# Designing a nanobody against an antibiotic biosynthesis monooxygenase

Target, an antibiotic biosynthesis monooxygenase from Chloroflexota: MSETGQFTVYATFLAQEGKYEQMKALCRESLALTKAAPGVQQALCLEPPKPEKPFVFISIWQAKSDFEAFLKTPAMQEFHGKTAVQKMFDTAMQEATADFYTVMDAWTPTL

Starting nanobody, numbered sequentially along the chain: DVQLQASGGGSVQAGGSLRLSCVASQNIENIAFMGWYRQVPGSQRERVALIYFVRTIYAGSVEGRFTISRDNAKNSIYLQMNNLKPEDSAVYYCRALSRGNYWGQGTQVTVSS

Predicted structure:
């Protein structure tokens, strides 16, 4: 559950033409790792409306230190060490950004 | 756009050390991926070291000998190269991946036996 003041990562990833499905698979794998991370409150992997737009990955954390600890885990080291991930960084990405936010306000409807 | 200026190359005998510097034209604190690549004439450019957030990745051929580092206050990344070998001779390029792929002009490293 997201709360006011929580640390948020807003990341974008744009693959080269012809690499869309590879980027989609990597985003899904990254989400699977993220949802198991201590201190994560919510995560979204957003598919772009057009192939030339980036994927968007949003994650909300109890604290910035939880996100930093997640990046240092053996699981994240293994993920980034994969040949497919390294090749994507080397040859197949046009854009990769990360911006950091604080949740200013949040609301979740009840069922 | 990010402009990158690489420097610090030169000639050194095998076993020696060099330190490469790459200065960015803007604040690098939020540039997620920066790194060093090298190229020998007639070959494809290869990754030497990558730094992203708090993690580093090295090519197996340089692990334990090379260290990538980041100084956000100076908008710079560095490559400390120790125990250099003739096979490390190449043009070294720095790279930033953010809203585009940005490359420095390269700096020559020559290691003689």
């Amino acid at each position: 559950m997201s709360e006011t003041g929580q640390f948020t990562v807003y990341a974008t990833f744009l693959a080269q033409e012809g690499k869309y499905e590879q980027m989609k698979a990597l985003c899904r794998e990254s989400l699977a790792l993220t949802k198991a991370a201590p201190g994560v409150q919510q995560a979204l992997c957003l598919e772009p409306p057009k192939p030339e737009k980036p994927f968007v990955f949003i994650s909300i954390w109890q604290a910035k230190s939880d996100f930093e600890a997640f990046l240092k885990t053996p699981a994240m080291q293994e993920f980034h060490g994969k040949t497919a991930v390294q090749k994507m960084f080397d040859t197949a990405m046009q854009e990769a950004t990360a911006d950091f936010y604080t949740v200013m306000d949040a609301w979740t409807p009840t069922l | 756009d990010v402009q990158l200026q690489a420097s610090g190359g030169g000639s050194v005998q095998a076993g020696g050390s060099l330190r490469l510097s790459c200065v960015a034209s803007q604040n690098i604190e939020n540039i997620a991926f920066m790194g060093w690549y090298r190229q020998v004439p007639g070959s494809q450019r290869e990754r030497v070291a990558l730094i992203y957030f708090v993690r580093t990745i090295y090519a197996g051929s340089v692990e334990g000998r090379f260290t990538i580092s980041r100084d956000n206050a100076k908008n710079s990344i560095y490559l400390q190269m120790n125990n250099l070998k003739p096979e490390d001779s190449a043009v070294y390029y720095c790279r930033a991946l953010s809203r585009g792929n940005y490359w420095g002009q390269g700096t020559q490293v020559t290691v003689s036996s």

None of these binders has been made or tested; all structures and binding effects are predictions.

## Around the CDR2 and CDR3 loops

Problem: Is the Y52F, G100V variant predicted to bind better than, worse than, or the same as the baseline, here the starting design?

Solution: Worse. In CDR2, binder Y52 hydrogen-bonds to target H80. Phenylalanine lacks the hydroxyl and lies against target L71 instead, while binder V100 in CDR3 finds no steady partner. The pose shifts, and the framework's Y37 and R47 lose hydrogen bonds to target D90 and Q86. Either mutation could be responsible, and neither is kept.

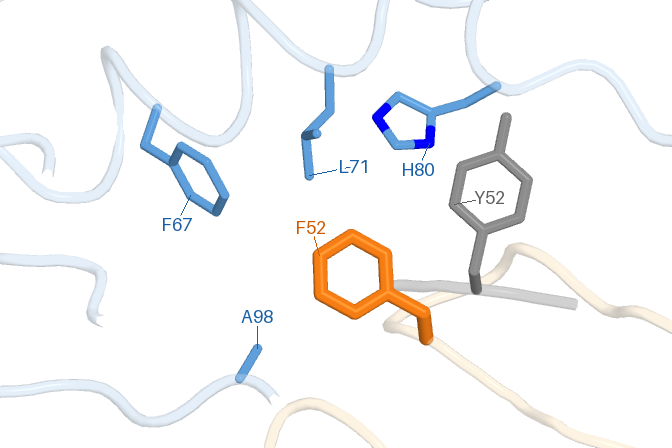
Y52F near target L71 and H80, with the old side chain gray, the new one orange and target residues blue. Each close-up shows one of several predicted models, with close polar atoms joined by dashes; a bond that most other predictions lack is treated as absent in the text.

Problem: Does N101D reduce predicted binding?

Solution: No, binding holds. Binder N101 in CDR3 hydrogen-bonds to the backbone of target M93, whereas aspartate only grazes M93 and Q94. That bond seems dispensable here. The baseline stays.

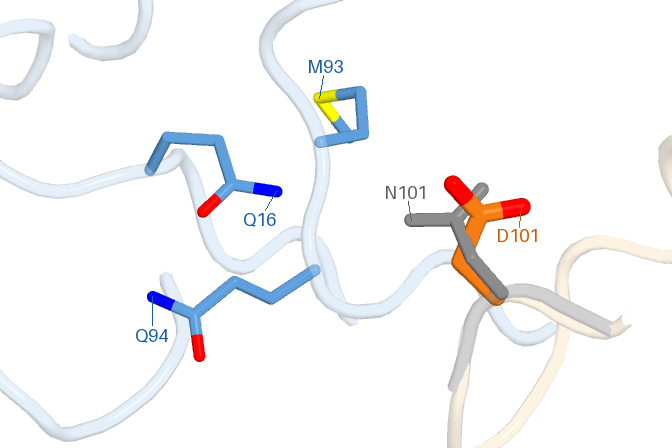
N101D beside target M93 and Q94.

Problem: What is the likely effect of F53L?

Solution: Likely no real change in binding. Binder F53 in CDR2 rests on target L71, A98 and F100, while leucine reaches F67 and L71. A smaller hydrophobic side chain apparently serves this nonpolar patch about as well. F53 remains.

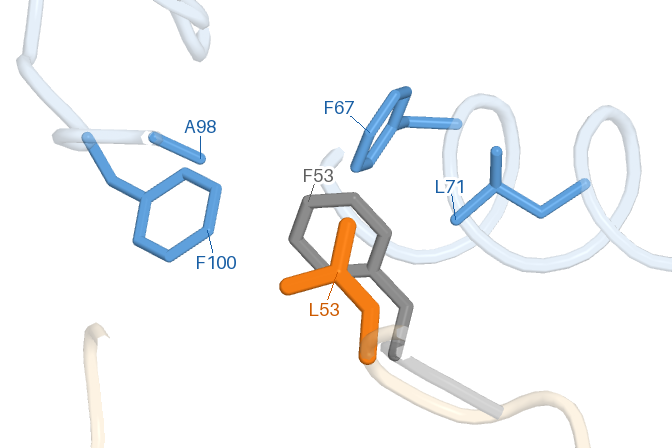
F53L among target F67, L71, A98 and F100.

Problem: Suppose R55V were present. Would the nanobody be predicted to bind more poorly?

Solution: No, better. Binder R55 in CDR2 lies along target L71 and Q77 without forming a salt bridge. Valine keeps the L71 contact, and a compact nonpolar group plausibly suits that leucine better than a long, charged one. R55V joins the baseline.

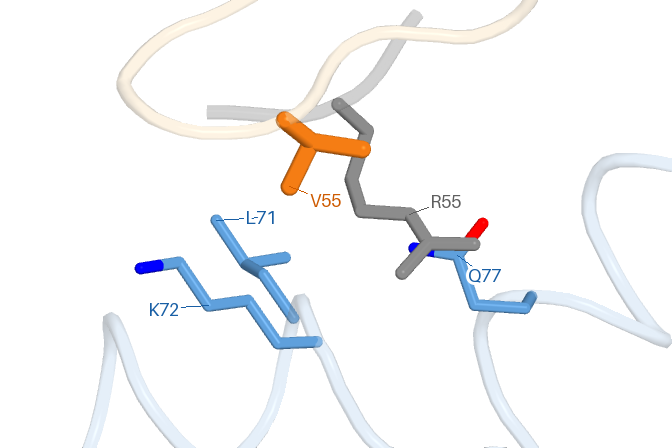
R55V near target L71, K72 and Q77.

## Along the target's strand and neighboring helices

Problem: Is the interaction likely to be reinforced by A32V with I57T?

Solution: Yes, likely reinforced. In CDR1, binder A32 hardly reaches target A98, but valine sits against both A96 and A98 on that strand. In CDR2, binder I57 touches target H80, whereas threonine hydrogen-bonds to Q86. Binder R95 also gains a bond to the backbone of target D90, though Y52 loses its earlier bond to H80. Closer nonpolar packing and a new polar partner could each help, and both mutations are carried forward.

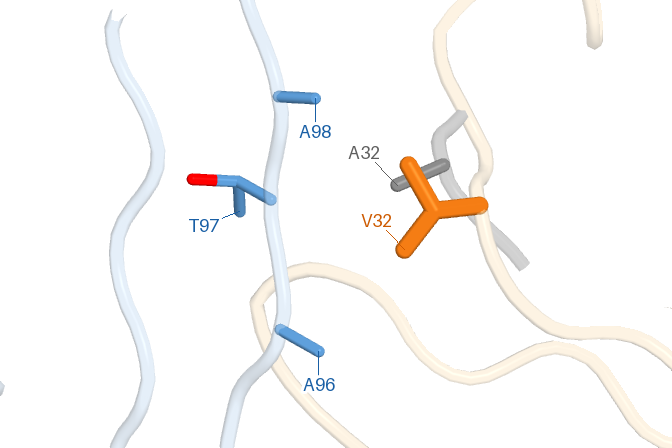
A32V against target A96, T97 and A98.

Problem: Compared with this new baseline, is R99S expected to bind better, worse or the same?

Solution: Worse. Both arginine and serine at this CDR3 position only skim target Q94, E95 and T97, so direct contacts do not explain the result. Arginine's charge may complement E95, with which it forms a salt bridge in the starting design. Elsewhere, binder V32 loses target A96, and binder R95 its bond to the D90 backbone. R99 stays.

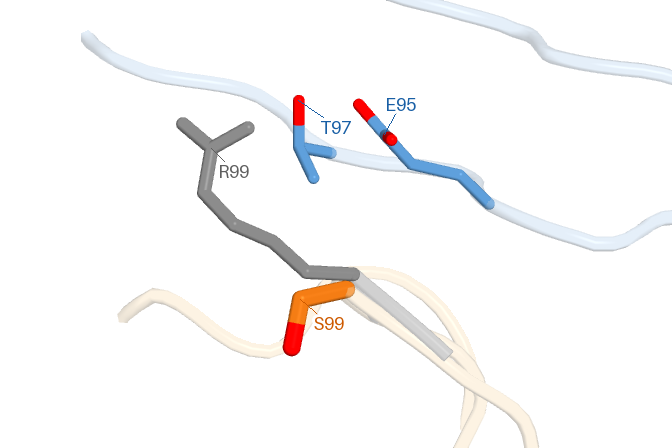
R99S near target E95 and T97.

Problem: Do F33V and Y52A together reduce predicted binding?

Solution: No, binding holds. At position 33 in CDR1, valine touches target F89 as phenylalanine does. Alanine gives up binder Y52's packing and backbone-directed hydrogen bond at target H80. Meanwhile, binder N30 gains hydrogen bonds to the backbone of target A98, and binder E29 meets target F100. Gains and losses may cancel, and the baseline is unchanged.

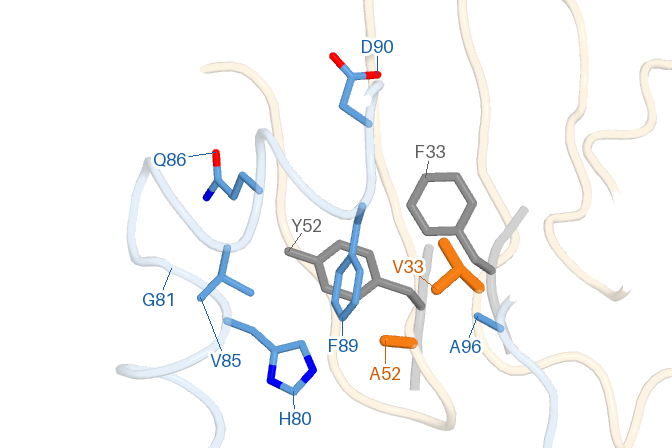
Y52A and F33V near target H80, F89 and A96.

Problem: What is the likely effect of F33L with F53Y?

Solution: Likely a loss in binding. Binder L33 still touches target F89. Binder F53, which in this baseline contacts target F13 and H80, gives way to a tyrosine against L71 and F100, with no hydrogen bond for its hydroxyl. That may be costly in a nonpolar patch, but the two mutations cannot be separated. Binder R95 also loses its bond to the backbone of target D90. The pair is dropped.

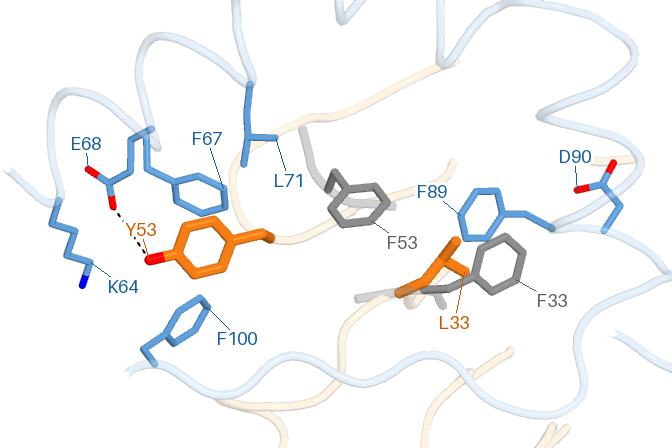
F53Y and F33L with target L71, F89 and F100.

Problem: Suppose F33I were present. Would predicted binding be poorer?

Solution: Yes, poorer. Isoleucine keeps the contact with target F89, and binder L50 joins it there, but binder R95's bond to the target D90 backbone disappears. The contacts give no clear cause, though being hydrophobic is evidently not enough at this position. The baseline keeps F33.

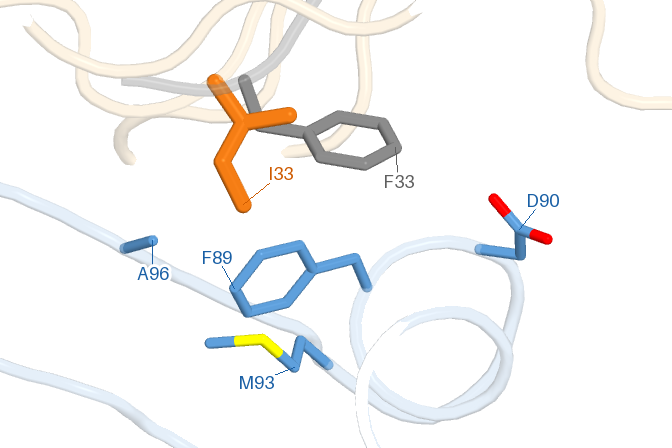
F33I near target F89, D90 and A96.

Problem: Are N30L and Y52Q likely to reinforce the interaction?

Solution: No, they likely undermine it. In CDR1, binder N30 trades a hydrogen bond to target D99 for leucine's contact with target F100. Binder Q52, like the tyrosine, bonds to target H80, and also touches F89. Even a new salt bridge from binder E29 to target K64 does not rescue the pair. Losing the polar N30 may matter, but this step does not isolate it. Neither is kept.

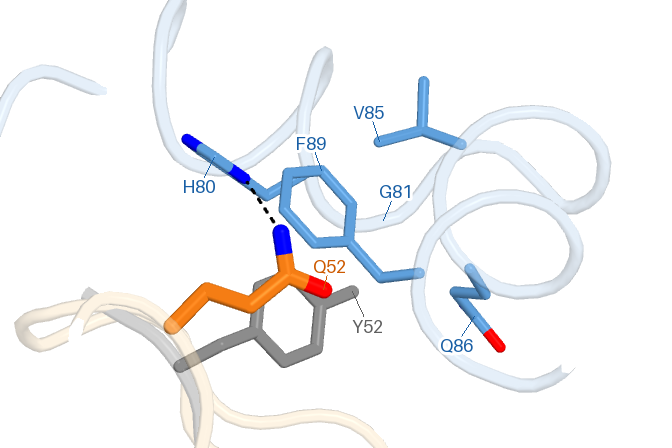
Y52Q near target H80, Q86 and F89.

Problem: Is F33Y with S98D predicted to be better than, worse than, or the same as the baseline?

Solution: Far worse. Binder Y33 keeps target F89 and adds a hydrogen bond to D90, while binder R95 loses its bond to the D90 backbone. In CDR3, binder D98 retains serine's backbone pairing with target A96. One possible cost is placing negative charge by a strand that already carries target E95 and D99, though the contacts show no cause directly. Both are discarded.

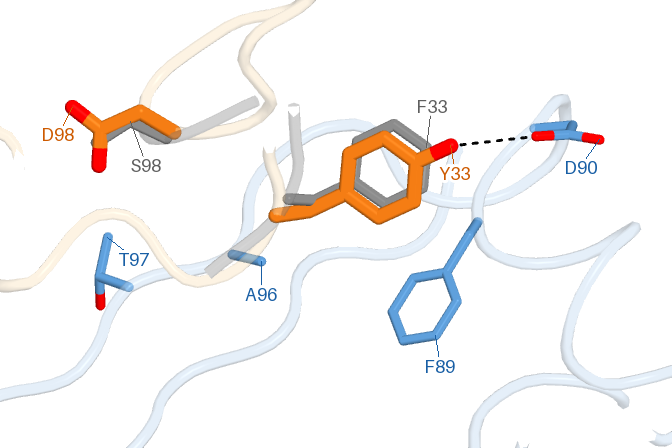
S98D and F33Y with target F89, D90, A96 and T97.

## The hydrophobic patch at target L71

Problem: Do F53W and N101L reduce predicted binding?

Solution: Yes, greatly. Binder W53 leaves phenylalanine's partners, target F13 and H80, and spreads over V9, F67, L71, A98 and F100. Binder L101 cannot form asparagine's bond to the backbone of target M93. Since N101D loses that bond without a predicted penalty, the bulky tryptophan or the poorly engaged leucine seems a likelier cause. The baseline stands.

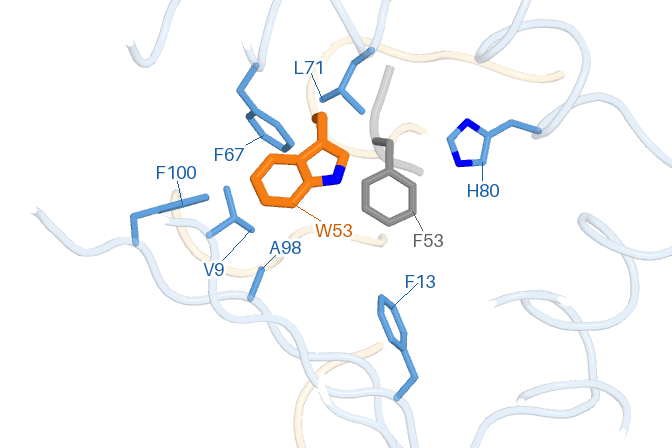
F53W among target V9, F67, L71, A98 and F100.

Problem: What is the likely effect of F53W with V55I?

Solution: Likely a loss in binding. Binder W53 again covers target F67, L71, A98 and F100, and binder I55 adds L71 and Q77 to valine's contact with H80. Binder R95 loses its bond to the target D90 backbone. Both tryptophan variants fare badly, which suggests the ring is too large, although it is never tried alone. Neither mutation is adopted.

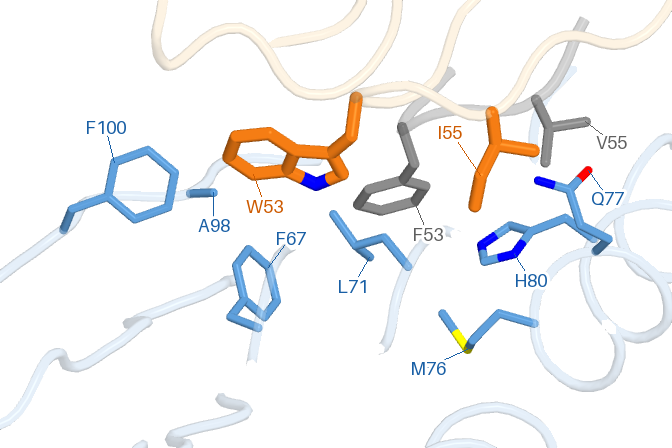
F53W and V55I with target F67, L71, Q77, H80 and F100.

## Around target A96 and F89

Problem: Suppose S98R were present. Would the nanobody be expected to bind more poorly?

Solution: No, about as well as before. Binder R98 pairs with target A96 through the backbone, just as serine does, which probably explains why a much longer side chain is tolerated. S98 stays.

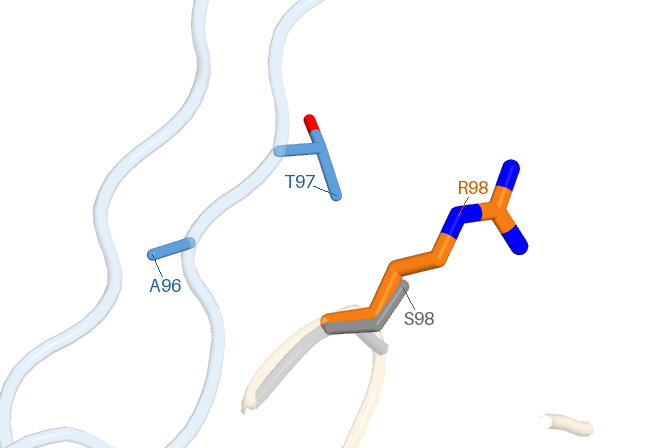
S98R beside target A96 and T97.

Problem: Is the interaction likely to be reinforced by F33Y with G100K?

Solution: No, likely left as is. Binder Y33 maintains the contact with target F89, and binder K100, like glycine, only brushes target Q94. Binder R95's bond to the target D90 backbone goes again, so its loss does not always bring a penalty. Tyrosine's acceptability here points toward S98D as the trouble in the earlier pair, unless lysine is compensating. The baseline is retained.

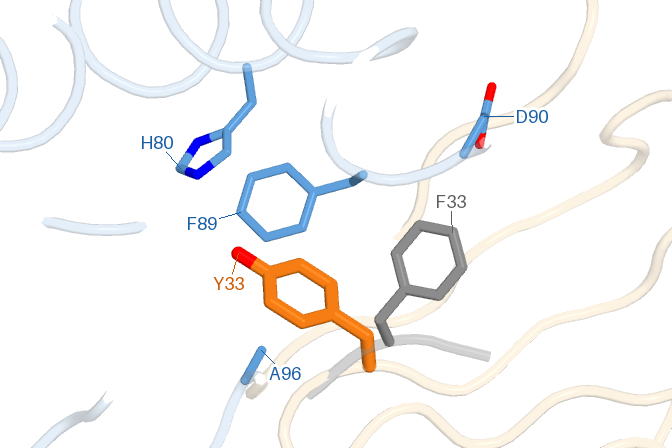
F33Y near target H80, F89, D90 and A96.

Problem: Is F33V with T56P predicted to bind better than, worse than, or the same as the baseline?

Solution: Better. Binder V33 preserves the contact with target F89. In CDR2, binder T56 has no steady partner, whereas the backbone of P56 hydrogen-bonds to target Q77, perhaps because proline stiffens the loop. Binder N30 bonds to the backbone of target A98 and binder E29 meets target F100, as in the other F33V variant. The small valine may let CDR1 settle against the strand, but neither mutation earns sole credit. Both are kept.

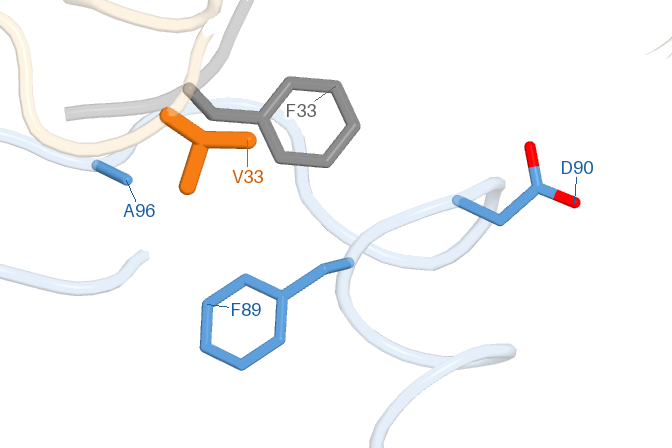
F33V near target F89, D90 and A96.

## What the target wants

The best design carries A32V, F33V, R55V, T56P and I57T. It is predicted to bind far better than the start, with a confidently modelled interface.

Its sequence: DVQLQASGGGSVQAGGSLRLSCVASQNIENIVVMGWYRQVPGSQRERVALIYFVVPTYAGSVEGRFTISRDNAKNSIYLQMNNLKPEDSAVYYCRALSRGNYWGQGTQVTVSS

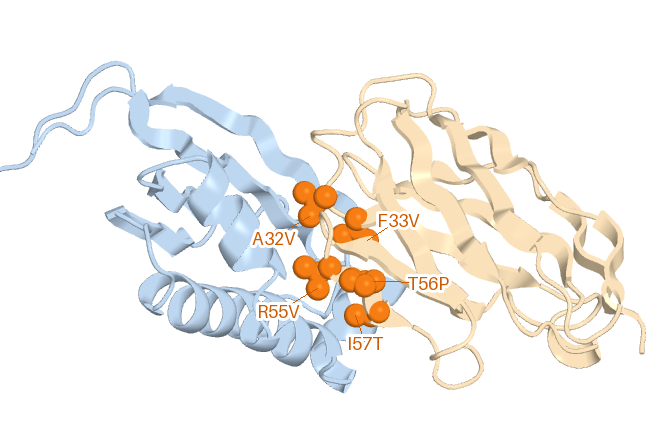
The whole final complex, with the target pale blue, the binder pale orange and side chains that differ from the start as orange spheres.

The predictions favor a binder that pairs with the target's strand through backbone hydrogen bonds, from binder N30 to target A98 and binder S98 to target A96, with V32 and L97 supplying nonpolar packing alongside. Target F89 is best served by valine at binder position 33, among the combinations tried, with L50 and Y52 nearby.

The patch around target F67, L71 and F100 suits phenylalanine or leucine at binder position 53 and a compact valine at 55. Next to these, the best design uses P56 and T57 to meet target Q77, H80 and Q86. Its polar anchors are binder Y37, R47 and R95, gathered around target D90, with R47 supplying the salt bridge.

The predictions argue against isoleucine at binder position 33 and against exchanging R99 for serine. More tentatively, since they appear only in pairs, they disfavor tryptophan or tyrosine at 53 and aspartate at 98. Throughout, side chains that fit appear to count for more than side chains that simply touch more of the target.